User: The target is EthD, an ethyl tert-butyl ether degradation protein from the Terrabacteria group, and the binder is a nanobody.

Target sequence: MYRLTVLYPPPVDPDHFRTYYEEKHLPLARRLPNLRAMTYSLAVTGLARESPYFAIWAADFESAEVMQEALDSAVGRQLTADVPNYATGGALILHYPLHND

Starting nanobody: QVQLQESGGGLVQAGGSLRLSCAASGTIIEISNMGWYRQAPGKQREWVAGIFILGETKYADFVKGRFTISRDNAKNTVFLQMNSLKPEDTAVYYCNRFDRRTREGSGPWGKGTQVTVSS

Where do they meet?

Model: The site is a mostly helical surface of EthD, running from A64 to P84, plus a strand carrying I93. It offers charged side chains such as D72 and R77, polar Q68, and hydrophobic L71, V83 and I93. All three nanobody binding loops, CDR1 to CDR3, reach it. Numbering is sequential along each chain and follows no antibody scheme.

All structures and outcomes here come from computation, not measurement. Each candidate is made from and compared with the reference, the best design so far.

User: What does the nanobody mutation N33S do?

Model: N33S is predicted to improve binding and becomes the reference. In CDR1, asparagine hydrogen-bonds to target D72. Serine keeps that bond and adds one involving the backbone, perhaps because its shorter side chain allows a closer approach. Elsewhere, binder T27 settles against target A81, binder I31 leaves target L71, and binder R100 switches its salt bridge from target E69 to E65.

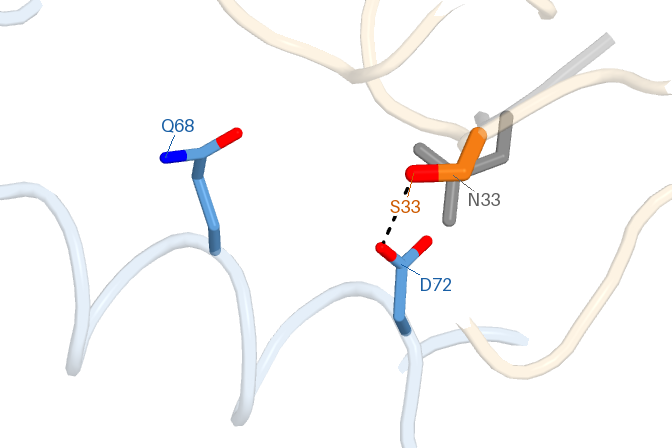
N33S beside target Q68 and D72, with the old side chain gray, the new one orange and target residues blue. Here and below, any dashes link polar atoms that lie close in one sampled model; the discussion ignores those that don't recur across predictions.

User: How about R100K in CDR3?

Model: R100K ranks about level, so arginine stays. Lysine forms the same salt bridge with target E65, suggesting that either positive side chain can serve beside this acidic patch.

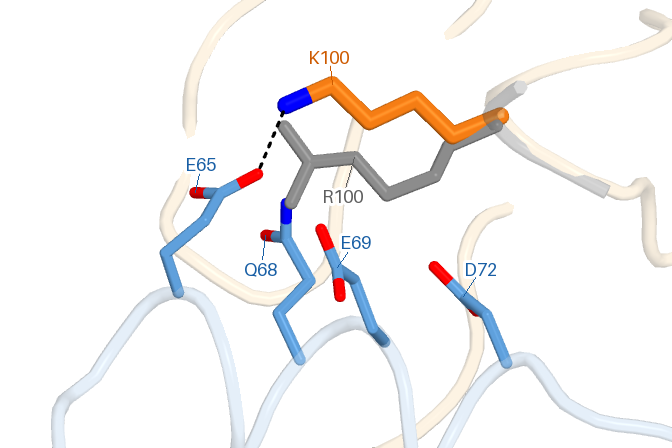
R100K with target E65, Q68, E69 and D72.

User: And T27H in CDR1?

Model: T27H is expected to hurt. Threonine rests against target A81, whereas histidine only grazes target P84. The neighboring binder residue I28 also loses contact with target T80, so the ring may unsettle this stretch of the loop.

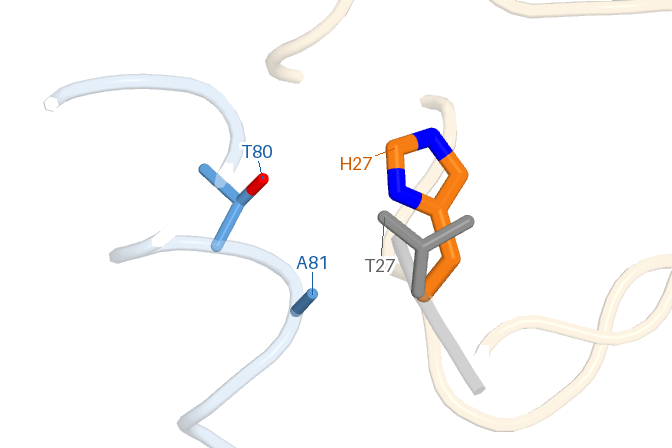
T27H near target T80 and A81.

User: What happens with T27Y?

Model: This candidate underperforms in silico. Tyrosine preserves the contact with target A81, but binder I28 again parts from target T80. Both rings fall behind threonine, which suggests that a compact side chain suits this position. T27 is kept.

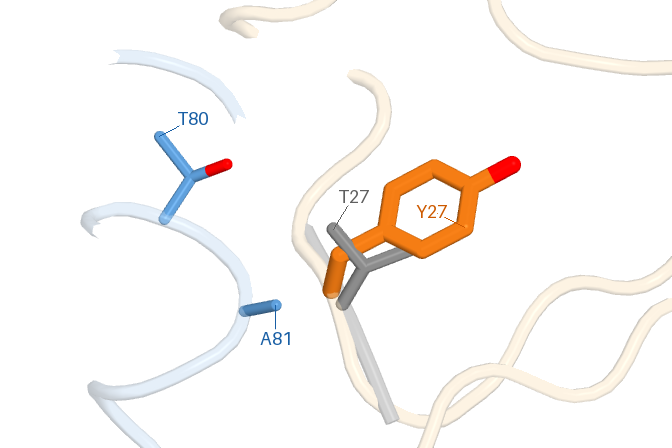
T27Y near target T80 and A81.

User: How does I28V fare?

Model: I28V ranks lower. Isoleucine in CDR1 spans target T80, V83 and I93, while valine, one carbon smaller, reaches only V83. The likely cost is poorer coverage of this largely nonpolar patch.

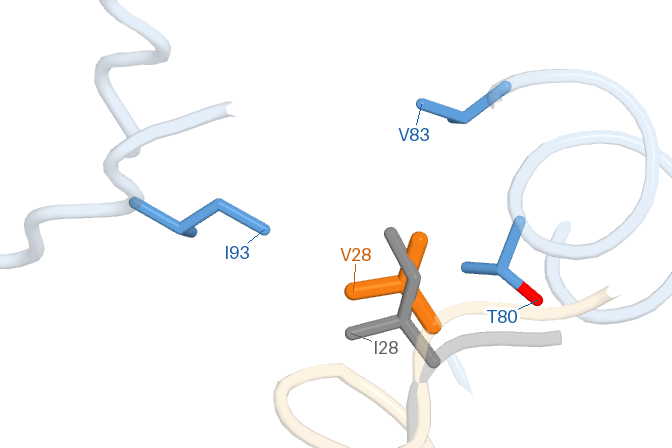
I28V with target T80, V83 and I93.

User: What is the prediction for S33G?

Model: S33G is predicted to impair binding severely. Glycine removes the hydroxyl from a residue that hydrogen-bonds to target D72, and it makes the backbone more flexible. Either could matter, but the nanobody cannot be placed reliably, so its new contacts are unknown.

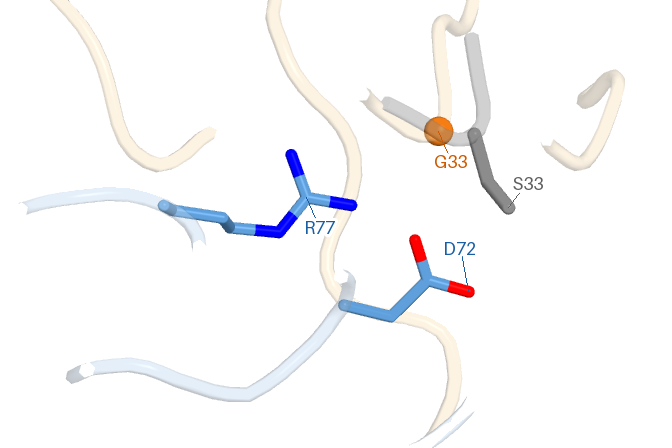
S33G with target D72 and R77.

User: What about D99N in CDR3?

Model: D99N leaves the ranking essentially unchanged and is not adopted. Aspartate only brushes target R77, and asparagine finds no consistent partner. The negative charge here seems to contribute little.

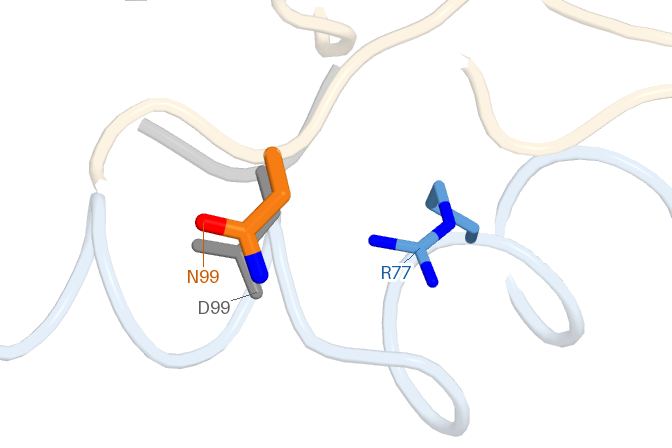
D99N beside target R77.

User: And S33V?

Model: S33V is predicted to diminish binding. Valine's branched hydrocarbon side chain cannot hydrogen-bond to target D72 as serine's can, and it would be a poor neighbor for a carboxylate. That is chemical inference, since this candidate has no dependable modelled arrangement on the target.

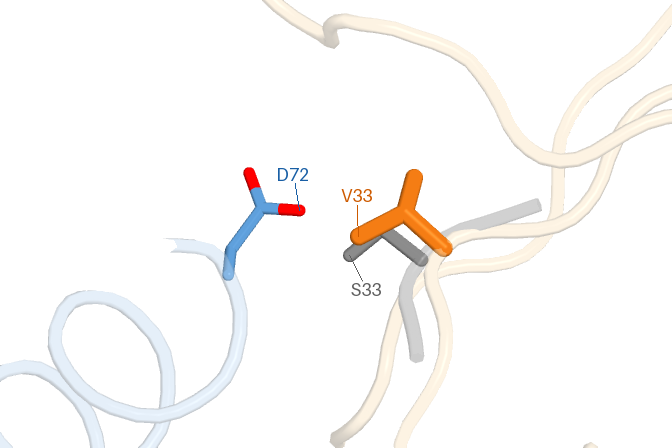
S33V beside target D72.

User: What does S32Y do, one position earlier?

Model: S32Y ranks far lower. This CDR1 serine makes only glancing contact with target D72 and T80. Tyrosine may be too large for the space, although the predicted complex is too uncertain to show a clash. A residue with little contact is not necessarily free to grow.

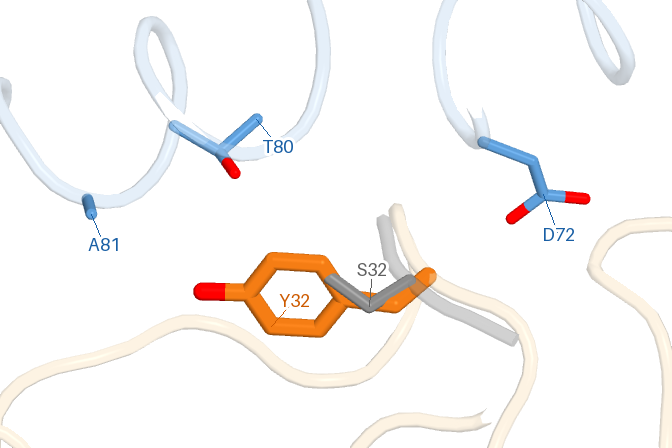
S32Y with target D72, T80 and A81.

User: How does G26D compare?

Model: G26D is expected to hurt binding. Glycine sits at the edge of CDR1, just within reach of target A81 and P84, and aspartate skims only P84. Binder T27 also comes away from target A81, and binder I28 from target V83. Glycine may permit a loop shape that holds those neighbors in place.

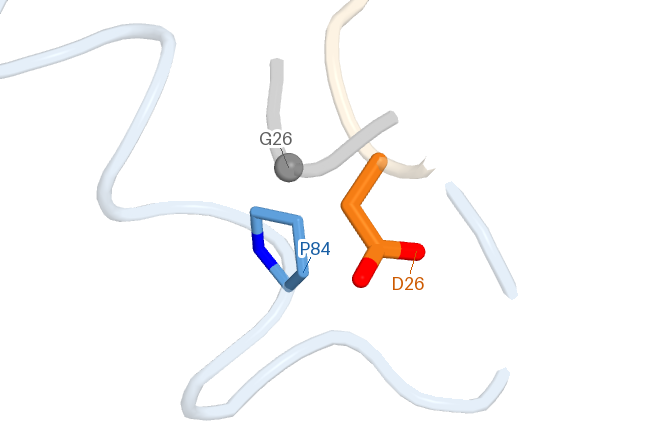
G26D near target P84.

User: What about I28F?

Model: I28F performs much like the reference in silico, so isoleucine stays. Phenylalanine retains target V83 and I93 while trading T80 for A91. Taken with valine, this suggests that the position needs enough hydrophobic reach, with no clear reward for going beyond isoleucine.

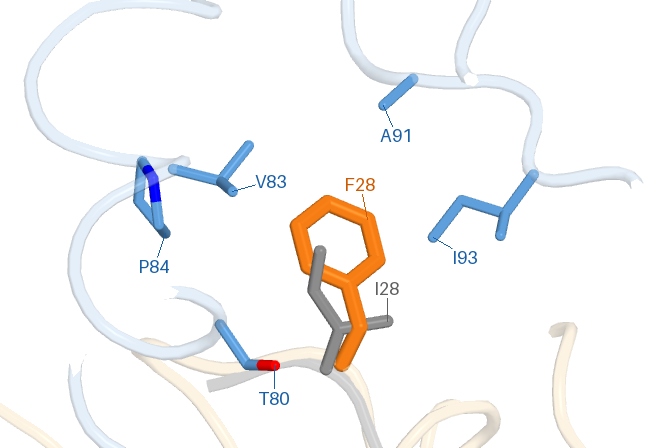
I28F among target T80, V83, P84, A91 and I93.

User: In CDR2, what happens with I53H?

Model: I53H underperforms badly in silico. Isoleucine lies along a target helix, against Q68, L71 and D72. A flat, polar histidine probably makes a poor substitute beside hydrophobic L71, but there is no trustworthy placement of this candidate to confirm it.

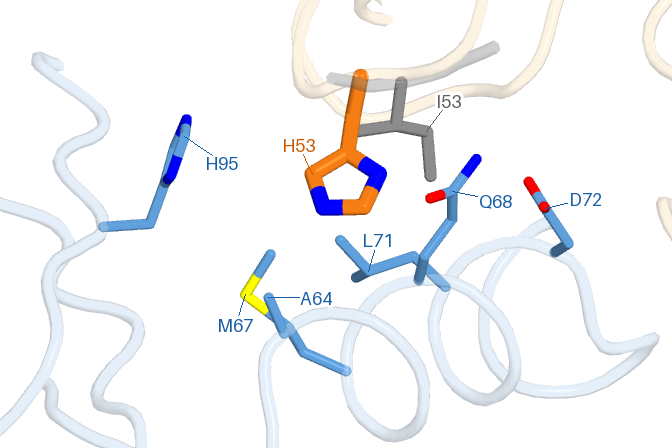
I53H with target A64, M67, Q68, L71, D72 and H95.

User: And I31L in CDR1?

Model: I31L is predicted to boost binding, making I31L+N33S the reference. Leucine keeps isoleucine's contacts with target T80 and I93 and also reaches L71. Meanwhile, binder E30 replaces binder I28 against target I93. Leucine and isoleucine are the same size but branch differently, so the gain probably comes from shape.

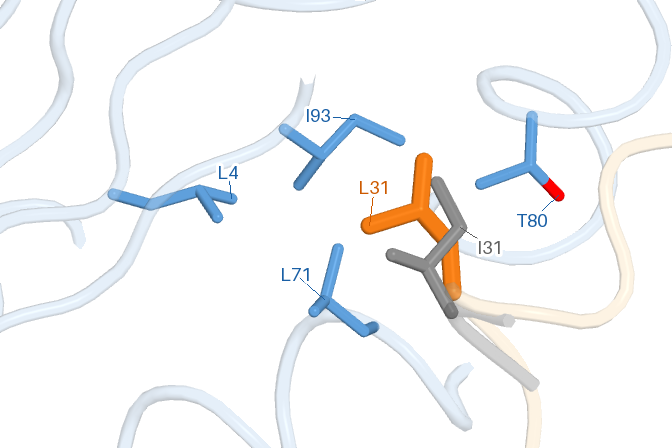
I31L with target L4, L71, T80 and I93.

User: What does R97Y do?

Model: R97Y outperforms the reference by a wide margin in silico, and I31L+N33S+R97Y takes over. Arginine at the start of CDR3 lies against target R77 and hydrogen-bonds to its backbone, but this puts two positive charges close together. Tyrosine gives up that bond and keeps the packing without the repulsion.

Around it, binder F98 gains a backbone hydrogen bond to target R77, and binder S106 exchanges packing for a hydrogen bond to the same residue. In CDR2, F52 meets target Q68, while L54 leaves target H95. A neutral ring plausibly suits R77 and lets CDR3 settle around it.

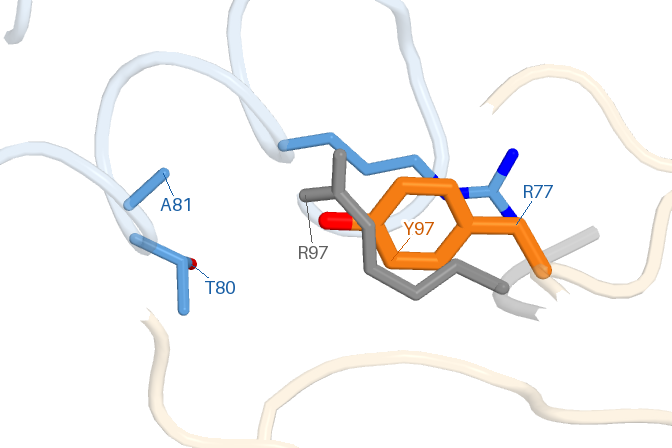
R97Y with target R77, T80 and A81.

User: How does I28H fare?

Model: I28H is predicted to impair binding. In this reference, isoleucine leans on target V83. Histidine contacts target I93 instead, and binder T27 loses target A81. Since phenylalanine is tolerated in an earlier reference, polarity is a likelier problem than having a ring.

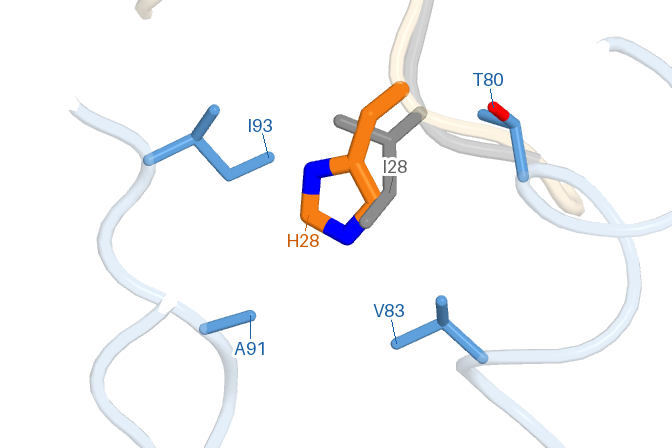
I28H among target T80, V83, A91 and I93.

User: What about D99R?

Model: D99R is expected to make little difference and is not carried forward. Aspartate has no stable partner, whereas arginine forms a salt bridge with target E69 and rests against D72. Those contacts do not explain the flat result, though the cost of taking charged groups out of water often offsets a salt bridge.

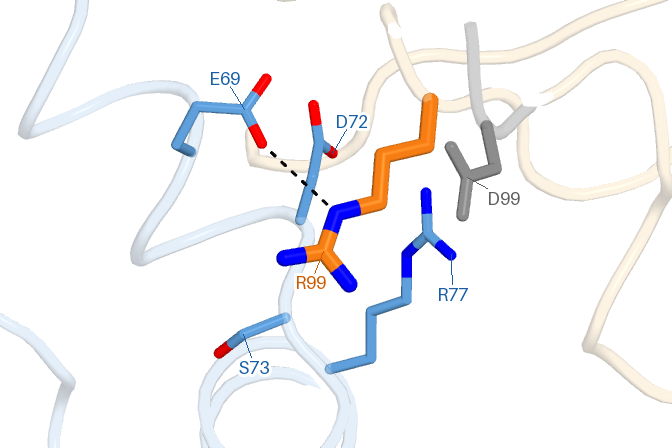
D99R with target E69, D72, S73 and R77.

User: And Y97S?

Model: Y97S is predicted to diminish binding sharply. Serine hardly reaches target R77, which tyrosine lies against. Binder F98 loses its backbone bond to R77, and binder F52 leaves target Q68. Gains elsewhere, including binder L31 against target L71, do not compensate. Serine is neutral too, so tyrosine's advantage over arginine probably depends on its ring and not just on removing a charge.

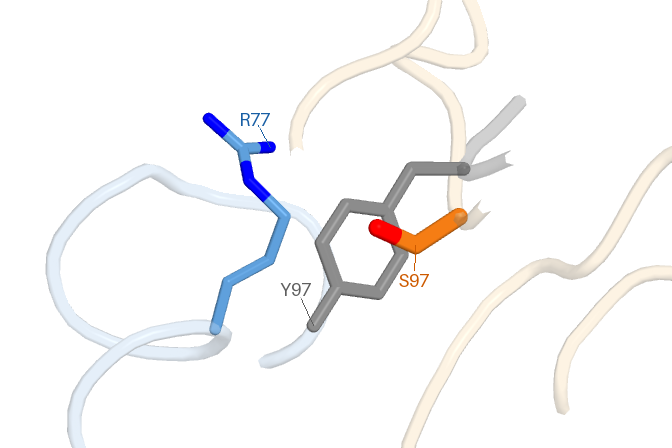
Y97S beside target R77.

User: What happens with L54T in CDR2?

Model: L54T ranks lower than the reference. Leucine covers target A64 and Q68 and makes a backbone hydrogen bond to Q68. Threonine scarcely meets either, although binder I53 picks up a backbone bond to Q68. The shorter, more polar side chain apparently cannot replace leucine's packing.

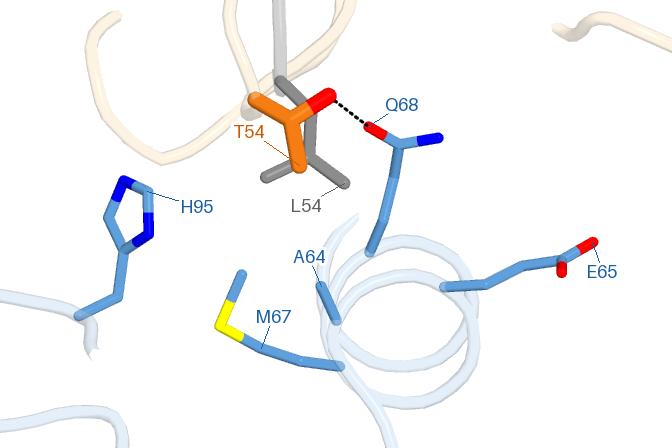
L54T with target A64, E65, M67, Q68 and H95.

User: How does L31Y compare?

Model: L31Y is expected to hurt a great deal. Tyrosine contacts target T80 and I93 just as leucine does, but binder I28 loses target V83 and binder E30 loses target I93. The larger ring may hold its own place by pushing its CDR1 neighbors away.

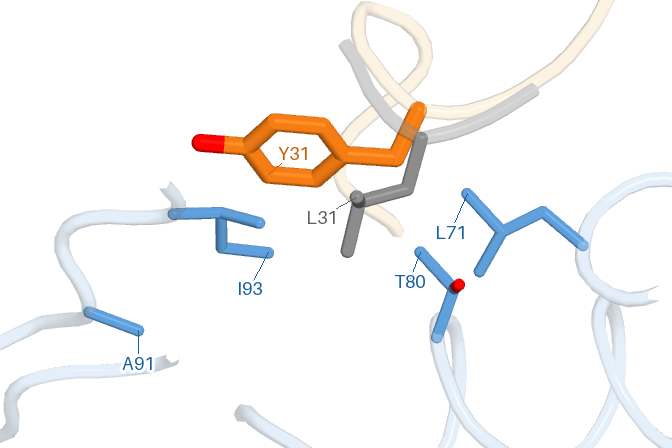
L31Y with target L71, T80, A91 and I93.

User: Which design is best overall?

Model: I31L+N33S+R97Y ranks far higher than the starting nanobody, and its interface is predicted with confidence.

Final sequence: QVQLQESGGGLVQAGGSLRLSCAASGTIIELSSMGWYRQAPGKQREWVAGIFILGETKYADFVKGRFTISRDNAKNTVFLQMNSLKPEDTAVYYCNYFDRRTREGSGPWGKGTQVTVSS

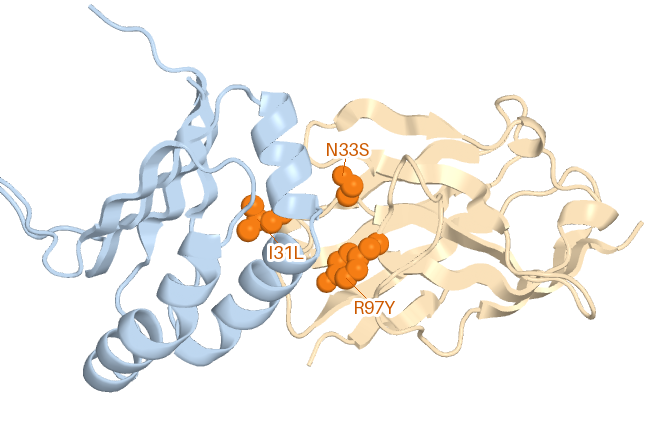
The whole final complex, with EthD pale blue, the nanobody pale orange and the side chains changed by I31L+N33S+R97Y as orange spheres.

User: What does this target want from a binder?

Model: The predictions favor a small hydrogen-bonding serine at binder position 33, facing target D72, and a neutral aromatic tyrosine at 97 against target R77, supported by hydrogen bonds from binder F98 and S106.

They also favor well-fitted hydrophobic side chains. In CDR1, that means leucine at 31 against target T80 and I93, and isoleucine at 28 against target V83, with phenylalanine a plausible alternative. In CDR2, F52, I53 and L54 cover the target helix around Q68. Binder G26 and T27 rank above the replacements tried, while position 99 tolerates different charges and 100 accepts lysine as well as arginine.

The predictions argue against bulky rings at binder positions 27, 31 and 32, aspartate at 26, and more polar replacements at 28, 53 and 54. They also disfavor shortening 28, removing the hydrogen-bonding side chain at 33, and placing either a positive charge or a very small residue at 97.